# Designing a minibinder against RNA polymerase subunit alpha

The target is DNA-directed RNA polymerase subunit alpha from Variovorax, possibly a single domain of it.

Target sequence: MDDGQAIAVRPATESLLDADIEVLKLSLRTTNVLRLNQLHTVRDVTRVPAKKLFVLSRLGRNSLREIVESMNRRGLRLAD

Starting minibinder: SNFEVFFADEDGELDQRDLDELEREFERLLEEAERRGRLSRRVVERIVDSIRRRARRLGYRVVSVVIYGDPDFILLFMRLRRQ

Co-folded model of the target and the binder:
């Protein structure tokens, strides 16, 4: 019961970073803004400096707070 | 200066008047610090500690502090909980 499962499981369980941003459970508005900026995976979001995310033209203060809190709850951070 | 603070409530019980007071206190502390020179990480941490103390006097505990950026542009996120 305990053979090659490490290799077979890795692609199927996907790390949190490879998951779609829907796993962050953000509001529709915040999710749409991320998509409009081509940020589709959690990994994409973790690579954005917080300063750049704040200045995105359609991301308001409430949306930024939402993203940071969702990331923080999952042990993730934005880039510096 | 580009130093933005974001307050959030852990349980949705933050009084808006208390949030306004914390924001005014933050702005006062930031202005004082900027008059004295460039912001440093140490100065930013002192501002956070002052806000934490003020929040405690208002009946809140700070349960999370997250800081991003460098002295030229700082984003500070503080999450509060009613005691």
């Amino acid at each position: 019961m305990d053979d090659g499962q490490a290799i077979a499981v890795r692609p199927a369980t996907e790390s949190l970073l490879d998951a779609d941003i829907e796993v962050l459970k953000l509001s529709l508005r915040t999710t749409n803004v991320l998509r409009l900026n081509q940020l589709h995976t959690v990994r994409d979001v973790t690579r954005v400096p917080a300063k750049k995310l704040f200045v995105l033209s359609r991301l308001g203060r409430n949306s930024l707070r939402e993203i940071v809190e969702s990331m923080n709850r999952r042990g993730l951070r934005l880039a510096d | 200066s580009n130093f933005e603070v974001f307050f959030a409530d852990e349980d949705g019980e933050l009084d808006q008047r208390d949030l306004d007071e914390l924001e005014r206190e933050f702005e006062r502390l930031l202005e004082e610090a900027e008059r004295r020179g460039r912001l440093s990480r140490r100065v930013v941490e002192r501002i956070v500690d002052s806000i934490r103390r003020r929040a405690r006097r208002l009946g809140y505990r700070v349960v999370s502090v997250v800081i991003y950026g460098d002295p030229d542009f700082i984003l500070l996120f503080m999450r509060l909980r009613r005691q």

All structures and binding changes here are computed predictions, with nothing measured.

## Aromatic side chains on the binder's strands

Versus the starting design, our parent sequence for now, F7R is predicted to bind worse. Binder F7, on strand 1, only grazes target R65, and with arginine there the complex cannot be modelled with confidence. Charge repulsion is possible, but so faint a contact explains little.

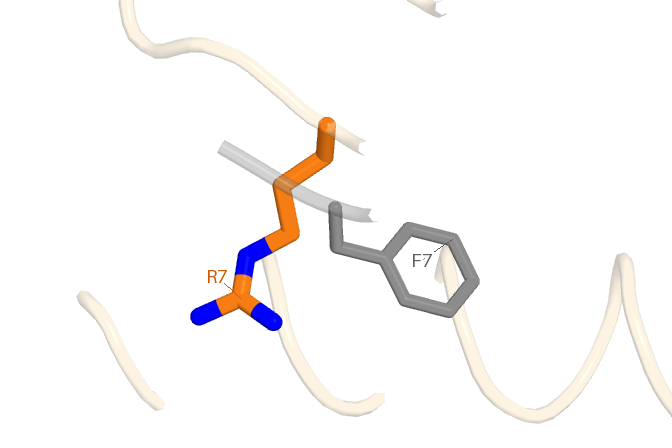
F7R, with no target residue close enough to draw; in the close-ups the old side chain is gray, the new one orange and the target blue. Only one of the repeated predictions is pictured each time, with dashes for its possible hydrogen bonds; the description keeps to bonds found in a majority of the models.

F73S leaves the binder's predicted hold on the target looser. In the parent sequence, this strand 3 ring rests against target K51 and F54. Serine is too small to cover that surface, which may be why no reliable arrangement emerges.

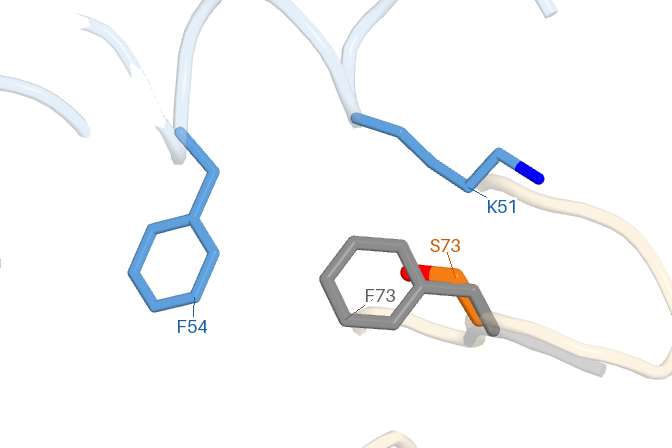
F73S laid onto the parent's pose, beside target K51 and F54.

Engineered into the parent sequence, Y68E loosens modelled binding. Binder Y68, on strand 2, lies against target A50, V68, R77 and L78 and hydrogen bonds to the L78 backbone. Glutamate would bring a charge into these largely nonpolar surroundings, and the variant's placement is uncertain.

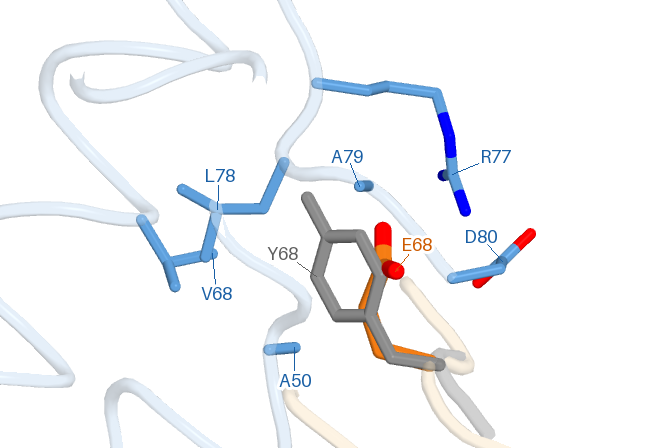
Y68E laid onto the parent's pose, near target A50, V68, R77 and L78.

In the F73Q variant, the computed interaction is weakened. Glutamine is longer than serine, yet it too gives no dependable complex. Length alone apparently cannot replace a hydrophobic ring against target K51 and F54. The parent sequence is still the starting design.

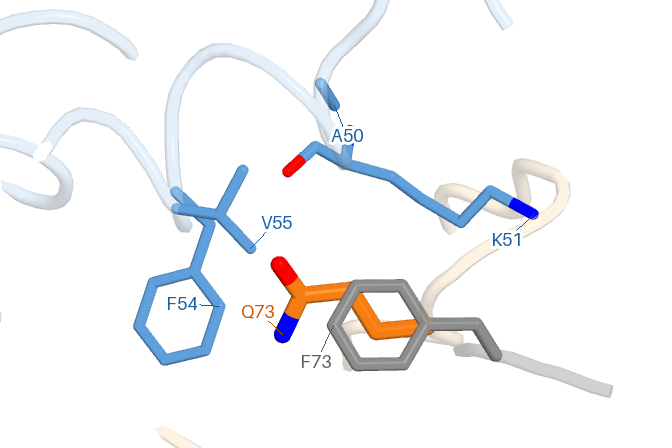
F73Q laid onto the parent's pose, near target A50, K51, F54 and V55.

## The surface around target F54, L64 and V68

Once E4F and V66T are introduced together, the predicted interaction strengthens. Binder E4 touches target F54 and forms a salt bridge with R61; phenylalanine gives up the bridge but lies against F54, R61 and L64. Binder position 66 only brushes target N72 and R77, whether valine or threonine.

Elsewhere, binder E23 pairs with target R65, binder F73 reaches target A50, and binder L75 shifts from target A50 and F54 to L64, which binder F77 leaves. Wider nonpolar burial by F4 is a plausible cause, but neither change is tested alone. Both enter the parent sequence.

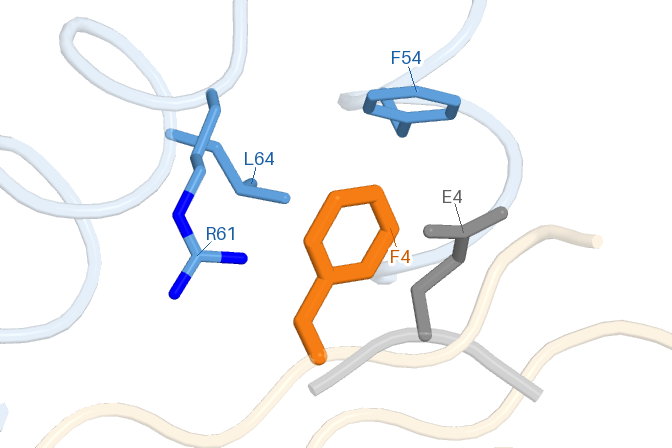
E4F beside target F54, R61 and L64.

With L75K and R79H in place, the target is predicted to be engaged far worse than by the parent sequence. On strand 3, binder L75 covers target L64 and V68, while binder R79 hydrogen bonds to target N72. The variant has no trustworthy placement. Burying a lysine could be costly, and so could shortening the arginine to histidine; we cannot separate the two.

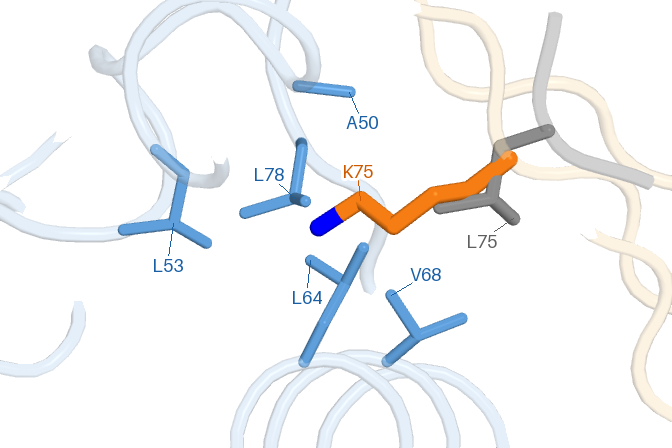
L75K laid onto the parent's pose, near target A50, L53, L64, V68 and L78.

Versus the parent sequence, F77Y is expected to bind about equally well. Either ring lies against target V68, E69 and N72, so the hydroxyl seems tolerated. Binder A8 loses touch with target E69, and binder E23 with target R65, at little apparent cost. F77 stays.

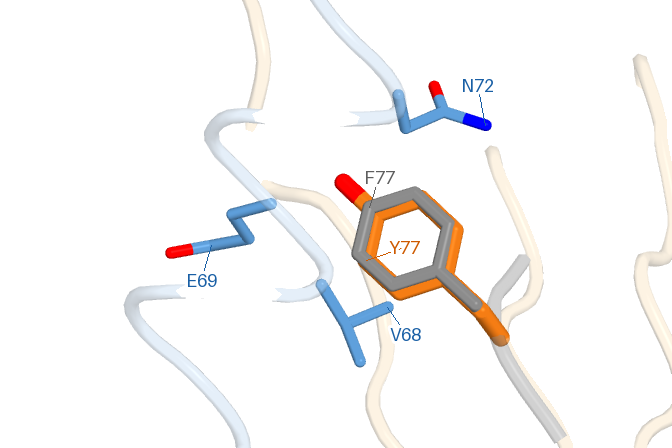
F77Y beside target V68, E69 and N72.

F77V leaves the modelled hold far looser, with no convincing bound arrangement. Valine is hydrophobic but short, and probably cannot span target V68, E69 and N72 as phenylalanine and tyrosine do.

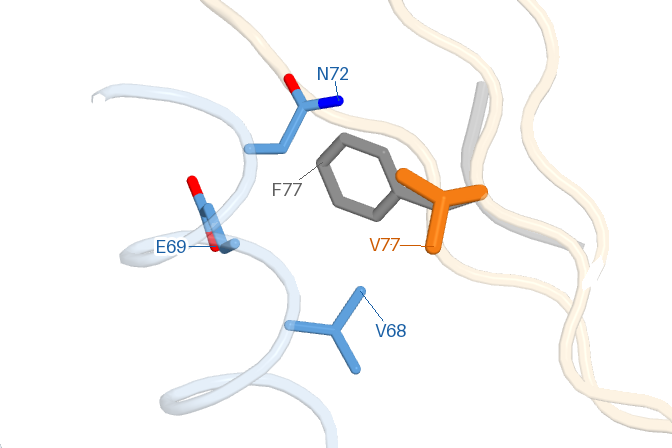
F77V laid onto the parent's pose, beside target V68, E69 and N72.

Together, I67V and F73E greatly loosen predicted binding, and the complex becomes uncertain. Binder I67 hydrogen bonds to target R77 through its backbone, which valine could in principle also do. Binder F73 now covers target A50, K51 and F54. The earlier polar replacements make F73E the likelier cause, though this pair does not isolate it.

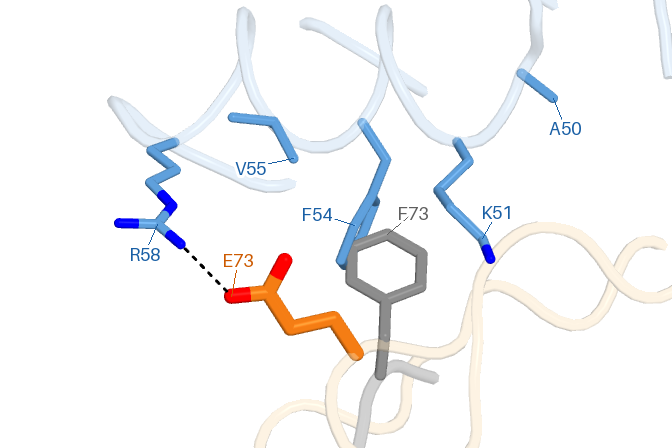
F73E near target A50, K51, F54, V55 and R58.

In the F7Y variant, the computed interaction is much weakened. Binder F7 makes a backbone hydrogen bond to target R65, whereas tyrosine keeps no consistent contact. Binder F4, A8 and E23 also lose target L64, E69 and R65, respectively. Since arginine also fares worse here, phenylalanine may help the binder's own fold position this strand.

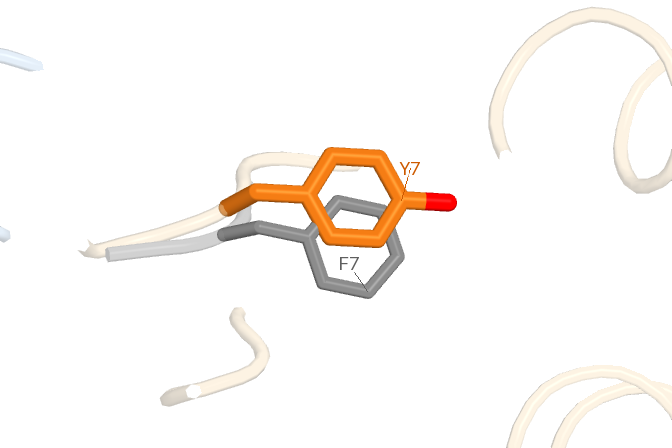
F7Y, with no target residue near enough to appear.

Once L75M is introduced, the predicted interaction weakens. Leucine covers target L64 and V68, while the longer, flexible methionine lies toward A50, K51 and F54. Binder F4 loses target L64, and both binder F6 and E23 lose target R65. New contacts, including a hydrogen bond from binder T66 to target N72, evidently do not compensate. Branched leucine may simply fit this patch better.

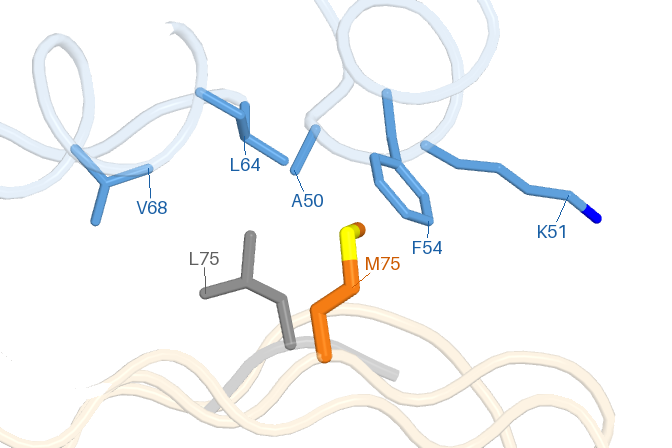
L75M among target A50, K51, F54, L64 and V68.

## The margins near target N72 and F54

With T66R in place, the modelled engagement is far worse than for the parent sequence, and no reliable complex forms. Binder T66 only skims target N72 and R77. A long, positive side chain might crowd that spot or repel R77, so a light contact need not mean a free position.

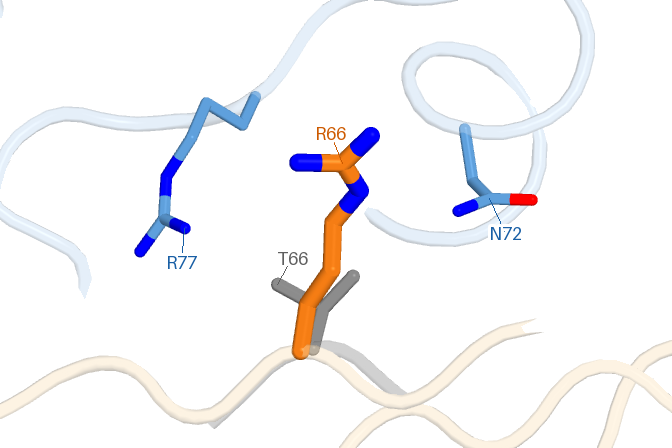
T66R laid onto the parent's pose, beside target N72 and R77.

Versus the parent sequence, N2H is predicted to bind better. Asparagine at the start of strand 1 hardly reaches target F54, whereas histidine sits against it, plausibly because its flat ring suits an aromatic neighbor. The gain comes despite losing the salt bridge between binder E23 and target R65. H2 is carried forward.

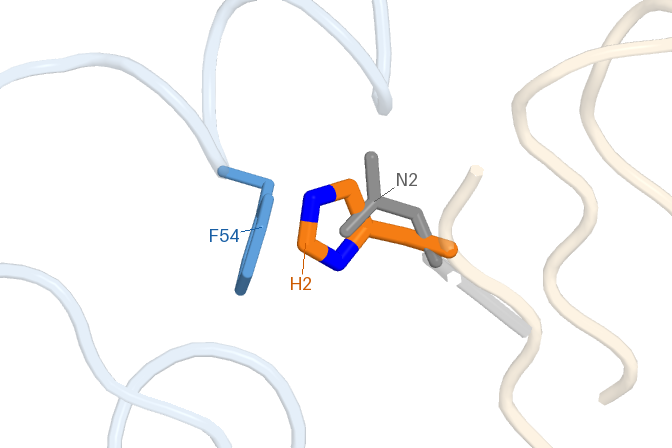
N2H beside target F54.

V65E leaves the predicted hold far tighter and joins the parent sequence. Binder V65, on strand 2, has no lasting target contact, and glutamate only grazes target N72. The clearer differences lie elsewhere: on the binder's helix 1, E23 and E27 form salt bridges with target R65 and R61, respectively, and binder S64 hydrogen bonds to target N72. The effect may be indirect, through the binder's seating or overall charge; the local contact does not explain its size.

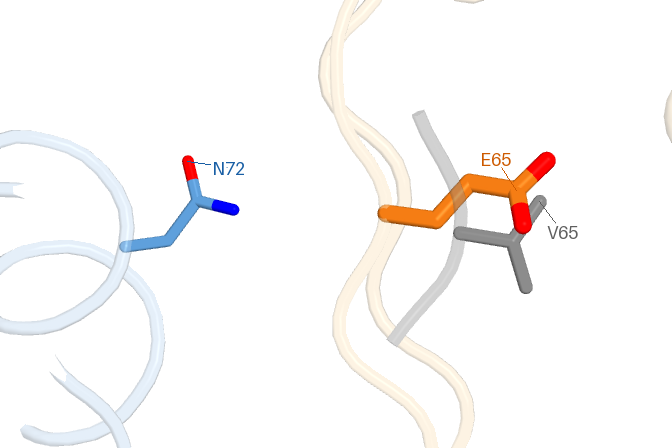
V65E beside target N72.

## Strand 1 along target R61 to R65

Engineered into the parent sequence, F4P loosens computed binding. Phenylalanine spans target F54, R61 and L64; proline keeps F54 and L64 but loses R61, while binder A8 regains target E69. Proline offers less surface and lacks a backbone NH, so it may also disturb the strand.

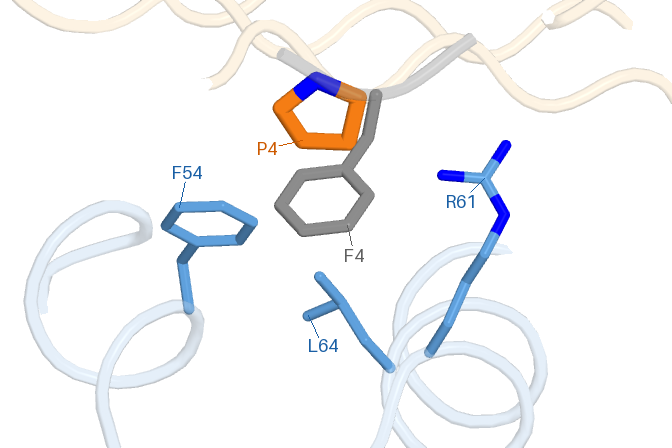
F4P beside target F54, R61 and L64.

In the F6L variant, the predicted interaction is much weakened. Leucine retains the ring's contacts with target R61, L64 and R65 and even adds V68. However, binder F4 loses target L64, binder E23 its bridge to target R65, and binder T66 its hydrogen bond to target N72. The ring may set the spacing that these other contacts need.

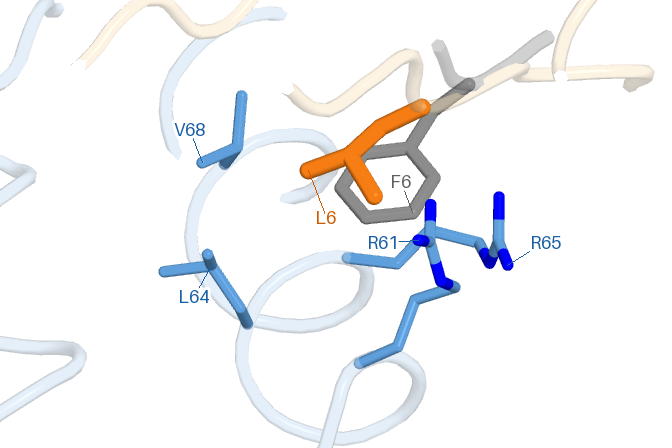
F6L among target R61, L64, R65 and V68.

Once F4P and E65D are introduced together, the modelled interaction weakens greatly. Proline now touches only target F54, and aspartate loses glutamate's faint contact with target N72. Binder A8 gains target E69, but binder E23 and E27 lose their bridges to target R65 and R61, and binder R79 leaves target R73. F4P alone costs less, suggesting that the shorter acid adds harm despite keeping the charge. Neither change is kept.

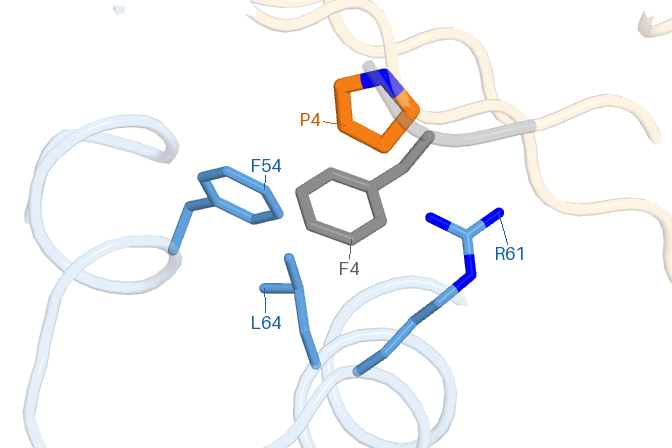
F4P, from the variant also carrying E65D, near target F54, R61 and L64.

## The interface as a whole

The best design carries N2H, E4F, V65E and V66T. It is predicted to bind far better than the start, with a confidently modelled interface.

Final sequence: SHFFVFFADEDGELDQRDLDELEREFERLLEEAERRGRLSRRVVERIVDSIRRRARRLGYRVVSETIYGDPDFILLFMRLRRQ

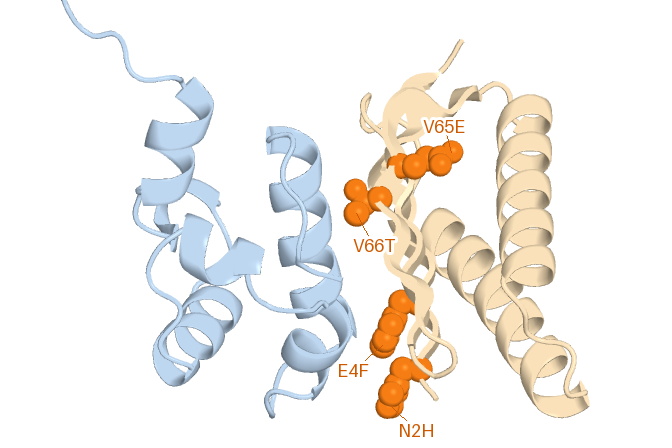
The final complex, with the target pale blue, the binder pale orange and the changed side chains as orange spheres.

The predictions favor rings and well-fitted nonpolar side chains across the target surface formed by A50, F54, L64, V68 and L78. On the binder, that means histidine at 2, phenylalanine at 4, 6 and 73, tyrosine at 68, leucine at 75, and phenylalanine or tyrosine at 77. Phenylalanine is also preferred at 7, and glutamate at 65, although neither side chain makes much direct contact.

Polar contacts complete the modelled interface. Binder D20, E23 and E27 supply acids for target R61 and R65, and binder D72 pairs with target K51. Binder S64, T66 and R79 hydrogen bond to target N72, with R79 also bridging to target E69. Backbone hydrogen bonds join binder V5 to target R61 and binder I67 to target R77. Most of these contacts are not tested individually.

On the binder, the predictions argue against polar replacements for F73, glutamate at 68, arginine at 7 or 66, proline at 4, and smaller aliphatic side chains at 6 or 77. Even the conservative-looking F7Y and L75M lower predicted binding, so this target appears to select for side-chain shape as well as hydrophobicity.